# A nanobody against ribosomal protein bL25

The target is large ribosomal subunit protein bL25 from Pseudomonadota, or possibly one domain of it.

Target sequence: MSYELIAAKRVDLGTGASRRLRRAGKLPAVVYGAGKDAVSLELDHNTLYHAVKHADFHTSVLELVIDGQKEQVKVAAFQMHPYKQQVLHIDFARV

Starting nanobody, numbered sequentially along the chain: EVQLVESGGGVVQPGGSLRLSCVASRIILSLSVTAWYRQTPGNQRDWLATIATLGETDYADSVKGRFTVSRDNAKNTVYLQMNSLRPEDTALYYCRDHRYGYWGQGTLVTVSS

The two are predicted to dock like this:
Amino acid sequence: MSYELIAAKRVDLGTGASRRLRRAGKLPAVVYGAGKDAVSLELDHNTLYHAVKHADFHTSVLELVIDGQKEQVKVAAFQMHPYKQQVLHIDFARV
Amino acid sequence: EVQLVESGGGVVQPGGSLRLSCVASRIILSLSVTAWYRQTPGNQRDWLATIATLGETDYADSVKGRFTVSRDNAKNTVYLQMNSLRPEDTALYYCRDHRYGYWGQGTLVTVSS
Repeated sequence: MSYELIAAKRVDLGTGASRRLRRAGKLPAVVYGAGKDAVSLELDHNTLYHAVKHADFHTSVLELVIDGQKEQVKVAAFQMHPYKQQVLHIDFARV
Repeated sequence: EVQLVESGGGVVQPGGSLRLSCVASRIILSLSVTAWYRQTPGNQRDWLATIATLGETDYADSVKGRFTVSRDNAKNTVYLQMNSLRPEDTALYYCRDHRYGYWGQGTLVTVSS
């Protein structure tokens, strides 16, 4: 199964910005690895929430589209809210 | 208020070593991706090293083999061990948290005879 995720570089950072992201239906993320700088990102929450339920999402190479540029990544880590149906943060590692 | 505080900078001779520390308050670094950067006047910050949430590390080619990033979860601290220092390593060194995007204030490293 092939997954494509649309992301944008975050310009508004900090704890207040994370709250504003969530109100807009977005979640914070990061991509790192392959000898390149780490990049802070935002993605659509509901798209990701439904994707993380599938076991193959966590083992697949994903297409991450960052401001129109594609990178191949895998899920490295993610954090769920302990009692809400909410993804708090997701980490991607470049393949 | 979230703070990252770098320390451990100073003056060192070429070939010497320094260990930098990045101590965080009000965020947990073991839940974040932390990276080290350096900056010389008039230039952009250069990425050096990353330590991921689960402890995986990555390095820029310019420092690979000389610098080591590590994390002590009990102290909520990320370290940069810098060995075989060269005059071109002279810079202001910063850590950054990629979960929330905070920067530290920087710690100055001068490599000089």

All structures and binding effects here come from computation rather than measurement.

## CDR3 and the target's strands

Does R99Y/Y102F reduce the starting binder's predicted affinity for the target?

Result: No, it raises it. The binder's R99 hydrogen-bonds to target Q79 and rests on H89. Y99 gives up Q79 but lies against target P28, A29, V30 and H89, and hydrogen-bonds to R10, H89, I90 and D91. Binder F102 trades a bond to target T15 for packing there. The tyrosine's broader fit probably helps, though neither swap is tested alone. This design becomes the parent, the best so far, on which further swaps are made.

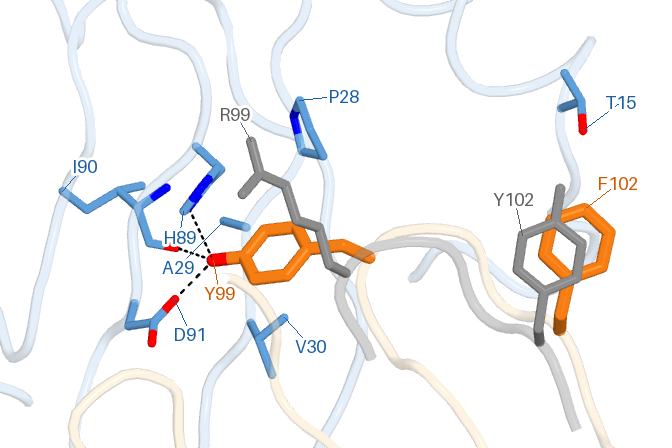
R99Y/Y102F near target T15, V30, H89 and D91, with old side chains gray, new ones orange and target residues blue. Here and below, any dashes link polar atoms that lie close in one sampled model; the text counts only contacts that most of the models share.

Would you expect T53Y/D58N/Y99R/G101L to loosen the binder's hold?

Result: Yes, the predicted hold loosens greatly. No reliable binding position emerges, so the new contacts are unknown. The swaps alter the binder's T53 and Y99, both bonded to target D91, and its D58, bonded to the backbone of target A34 and G35. The parent stays.

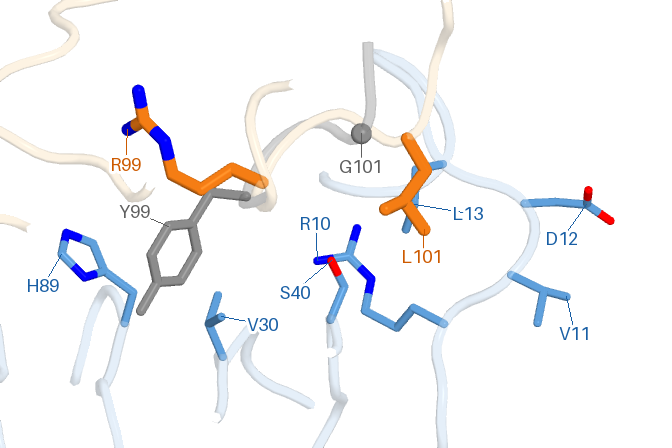
Y99R/G101L, overlaid on the parent's pose, near target R10, L13, V30 and H89.

Does modelled binding survive A52G/E56R/H98V/Y100D intact?

Result: Yes, and it improves. Binder D100 keeps its backbone bond to target G14, adding a salt bridge to R10 and a hydrogen bond to S18. Binder V98 preserves histidine's packing on target V30 and A38. In CDR2, G52 has little contact, while R56 and T50 settle against target Y32 and T53 gains a backbone bond to target D91. All four swaps pass into the new parent.

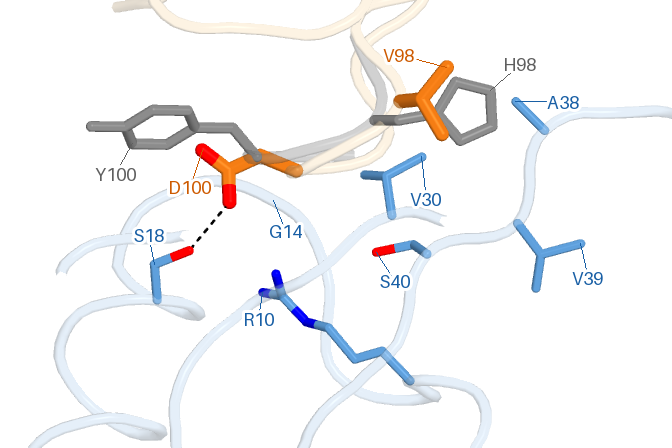
H98V/Y100D beside target R10, G14, S18, V30 and S40.

## Around the target's Y32 and D91

Does G52N/T53S reduce predicted affinity?

Result: Yes, sharply. Binder N52 hydrogen-bonds to target Y32, but S53 lacks threonine's bonds to target D91, and R56 leaves target Y32 and A93. The new bond seems poor compensation for an unsettled CDR2, and the parent stays.

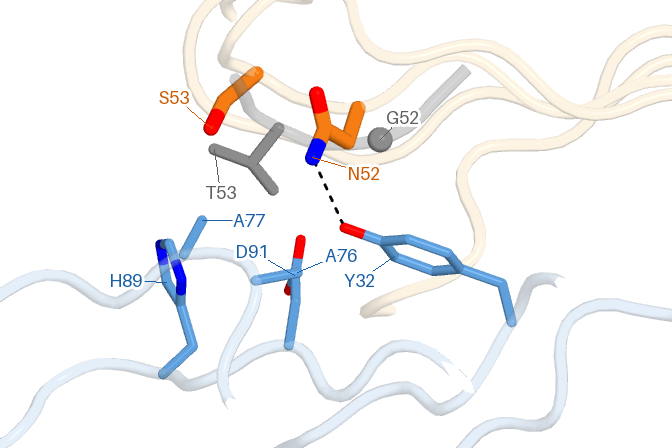
G52N/T53S near target Y32, A77 and D91.

Would you expect L31F/G52D to loosen the hold?

Result: Yes, the computed hold is far looser, with no convincing placement on the target. The binder's G52 sits near target D91, so an aspartate could bring crowding and charge repulsion. Phenylalanine might also crowd target Q79 and H89, which binder L31 only grazes. Both swaps are dropped.

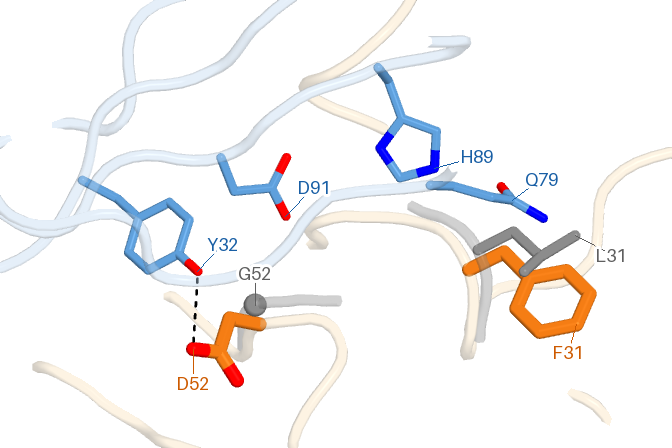
L31F/G52D near target Y32, Q79, H89 and D91.

## Binder position 99 and the surrounding loops

Does predicted binding survive R96W/Y99F intact?

Result: No, it weakens. Binder F99 packs like tyrosine but, lacking the hydroxyl, makes no hydrogen bonds to target H89, I90 or D91. W96 scarcely reaches the target, and the binder's framework Y37 loses target D37. Either loss could matter, and the parent stays.

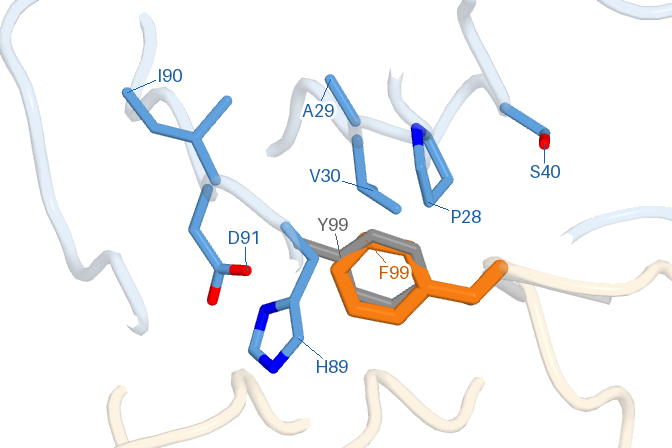
Y99F among target P28, V30, H89 and D91.

Does T50Y/Y99G reduce the modelled affinity?

Result: Yes, by a wide margin, and no dependable complex forms. Glycine removes the binder's ring from target P28, A29, V30 and H89, while tyrosine adds bulk where binder T50 already meets target Y32. A cavity and a clash are both plausible. Neither swap is kept.

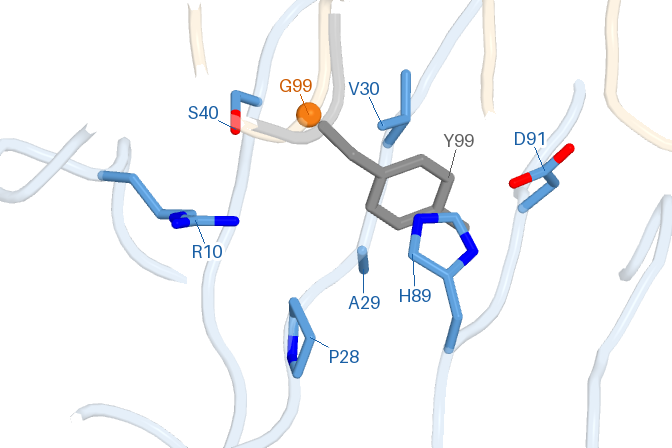
Y99G near target P28, A29, V30 and H89.

Would you expect I28S/R56A/Y99R/D100Y to loosen the hold?

Result: No, the predicted hold is about the same. Binder A56 loses target Y32 and A93, and Y100 trades the salt bridge with target R10 for packing on G14 and T15. However, binder R99 forms a salt bridge with target D91, which may offset the losses. Binder position 28 makes no lasting contact either way. The parent stays.

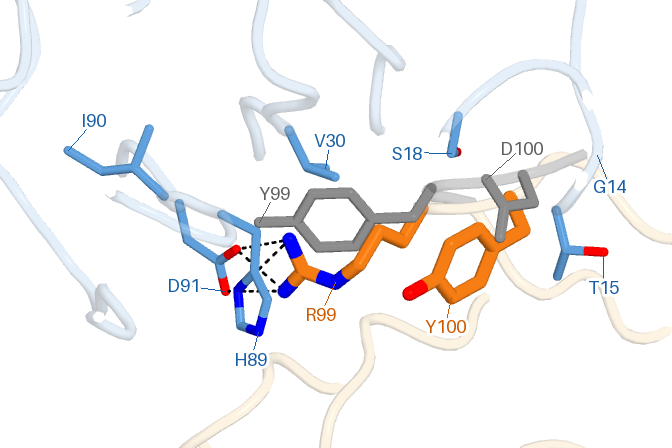
Y99R/D100Y near target G14, T15, H89 and D91.

Does computed binding survive T50V/D58E/Y99M/G101I intact?

Result: No, it weakens greatly. The longer binder E58 misses aspartate's bonds to the backbone of target A34 and G35. Binder M99 keeps target V30 and H89 but loses P28, A29 and D91. V50 still meets target Y32, and I101 adds packing on target L13 and S40, apparently too little to compensate. The parent stays.

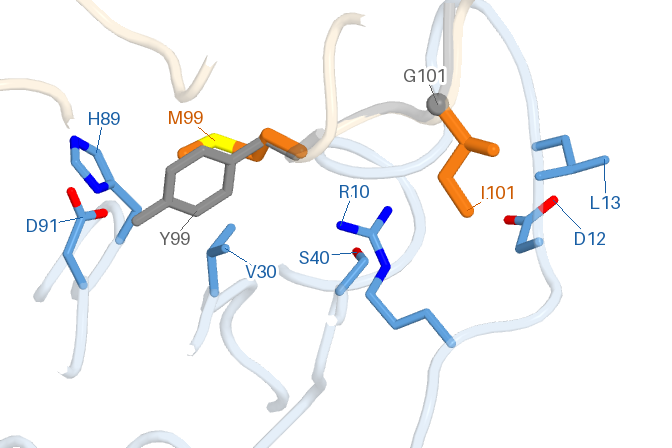
Y99M/G101I near target L13, V30, S40 and H89.

## CDR1, CDR2 and the far side of CDR3

Does L31P/V33P/D58N/Y59F reduce predicted affinity?

Result: Yes, steeply. Binder N58, though aspartate's size, also misses the backbone of target A34 and G35, suggesting that both charge and reach matter there. The prolines may distort CDR1, although binder P33 still lies on target V30 and Y32. F59, like the tyrosine before it, only skims target G35. None is kept.

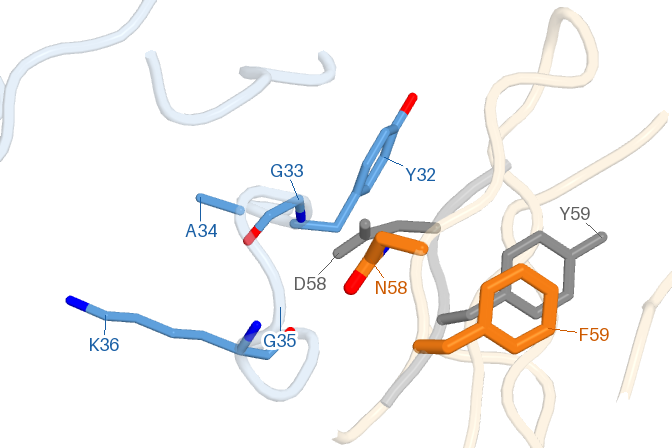
D58N/Y59F beside target G33, A34, G35 and K36.

Would you expect G52E/F102S to loosen the hold?

Result: Yes, the modelled hold is much looser, and the binder's position is uncertain. Glutamate again puts an acid near target D91, and serine removes the binder ring covering target G14 and T15. Either could be responsible, and the parent stays.

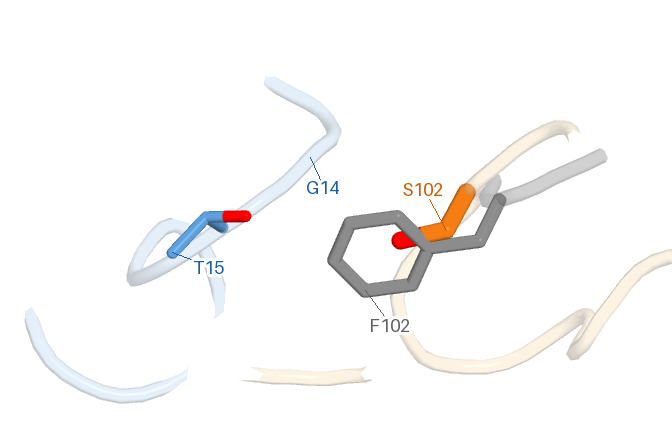
F102S beside target G14 and T15.

Does predicted binding survive L54I/Y99F/G101Q/F102W intact?

Result: No, it is far weaker. Binder I54 and W102 keep their predecessors' contacts, and Q101 gains target L13 and S40. But F99 lacks the bonds to target H89 and D91, and binder D100 loses its backbone bond to target G14, perhaps because larger neighbors shift the loop. The parent stays.

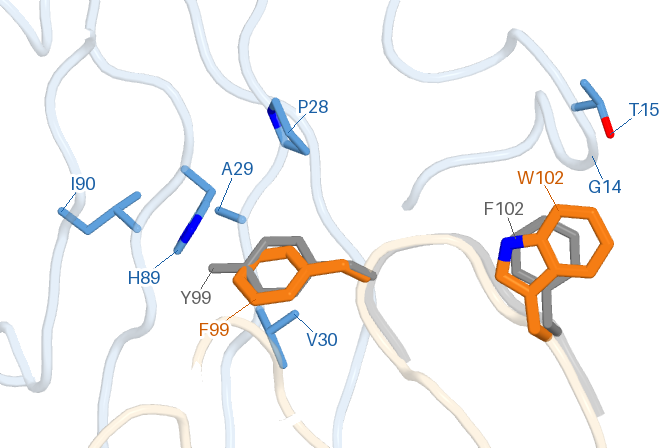
Y99F/F102W near target G14, T15, V30 and H89.

Does L31I/R56G/Y99F/F102P reduce computed affinity?

Result: Yes, severely, leaving no trustworthy pose. The binder loses the arginine that meets target Y32 and A93, the hydroxyl at 99 and the ring over target G14 and T15. The cause cannot be singled out, and all four swaps are dropped.

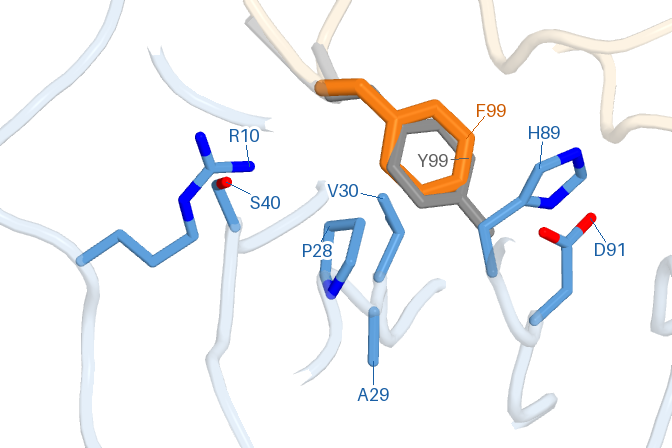
Y99F near target P28, V30, H89 and D91.

## Beside the target's H89

Would you expect L31M/G52A to loosen the hold?

Result: Yes, the predicted hold is much looser. Binder M31, like leucine, just brushes target Q79 and H89. Binder A52 presses on target Y32, while T50 loses Y32, R56 loses A93 and T53 loses its backbone bond to D91. Even a methyl group seems enough to displace CDR2. The parent stays.

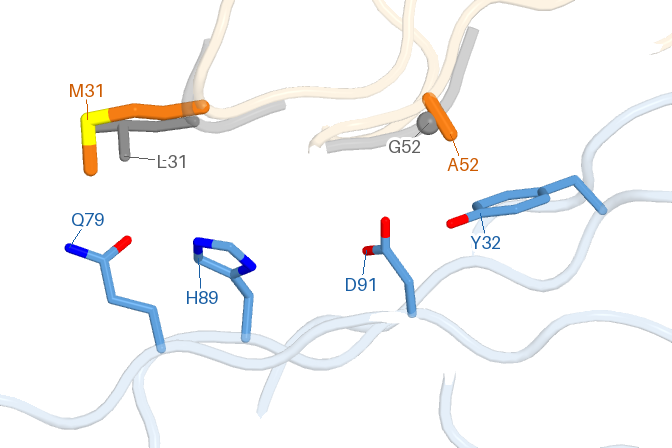
L31M/G52A near target Y32, Q79, H89 and D91.

Does modelled binding survive I28N/L31M intact?

Result: Yes, and it improves. The contacts do not explain why: binder position 28 still has no lasting partner, and M31 only brushes target Q79 and H89. Since L31M appears here too, G52A is the likelier cause of the previous design's drop. This becomes the parent.

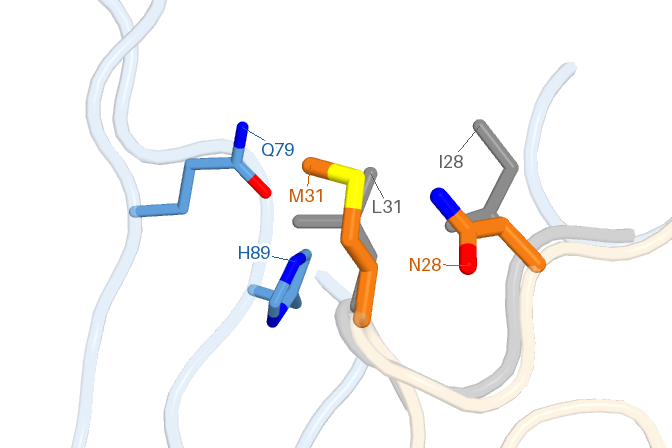
I28N/L31M with target Q79 and H89.

Does Y99L/D100N reduce predicted affinity?

Result: No, it stays about the same. Binder L99 keeps the packing on target P28, A29, V30 and H89 without tyrosine's side-chain bonds, and N100 loses target R10 and S18. Binder T53 gains a bond to target H89. The backbone bonds at 99 and 100 persist, so those side-chain bonds appear dispensable here. The parent stays.

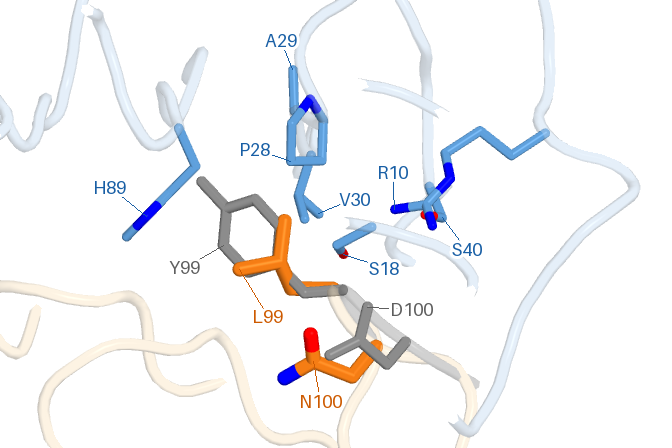
Y99L/D100N near target R10, S18, V30 and H89.

Would you expect T53Y/L54D to loosen the hold?

Result: Yes, the computed hold loosens greatly. Binder Y53 gains packing on target A77 and H89 but loses threonine's side-chain bond to D91. Binder D54 hydrogen-bonds to target Y32, yet sets a charge against nonpolar A77, which is probably costly. The parent stays.

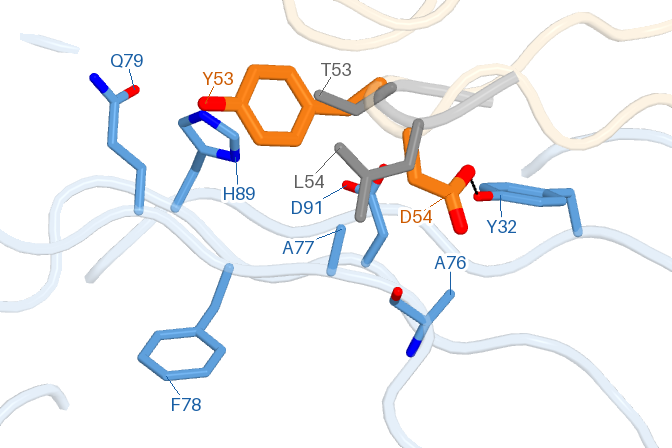
T53Y/L54D near target Y32, A77, H89 and D91.

## What the target wants from a binder

The best design carries I28N/L31M/A52G/E56R/H98V/R99Y/Y100D/Y102F. It is predicted to bind far better than the start, with a confidently modelled interface.

Its sequence: EVQLVESGGGVVQPGGSLRLSCVASRINLSMSVTAWYRQTPGNQRDWLATIGTLGRTDYADSVKGRFTVSRDNAKNTVYLQMNSLRPEDTALYYCRDVYDGFWGQGTLVTVSS

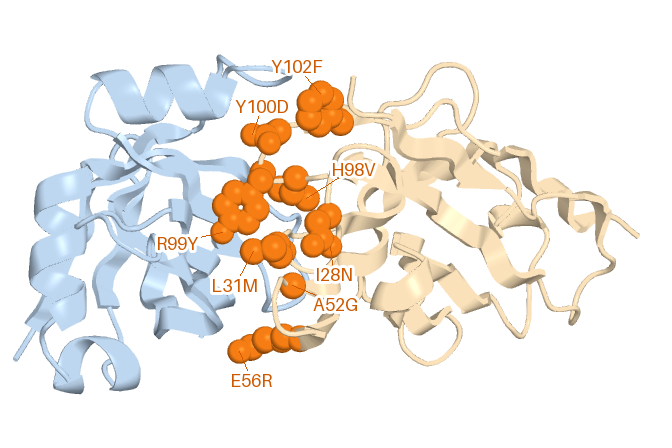
The final complex, with the target pale blue, the binder pale orange and side chains that differ from the start as orange spheres.

In CDR3, the predictions favor backbone bonds from binder positions 98 to 100 to target S40, R10 and G14. Binder 99 suits a large side chain over target V30 and H89. Tyrosine adds hydrogen bonds there, although designs with leucine or arginine can match it. Valine fits at binder 98, and phenylalanine at 102 covers target G14 and T15. Aspartate at binder 100 pairs with target R10 but appears replaceable.

In CDR2, they favor glycine at binder 52, threonine at 53 for target D91, leucine at 54 for target A77, and aspartate at 58 for the backbone of target A34 and G35. Binder V33, T50 and the more expendable R56 surround target Y32, while the framework's Y37 and W47 meet target D37.

The predictions disfavor any side chain at binder 52, replacing T53 or D58, enlarging G101 and stripping the ring from 102. Because every swap comes with others, these preferences are inferences from recurring patterns.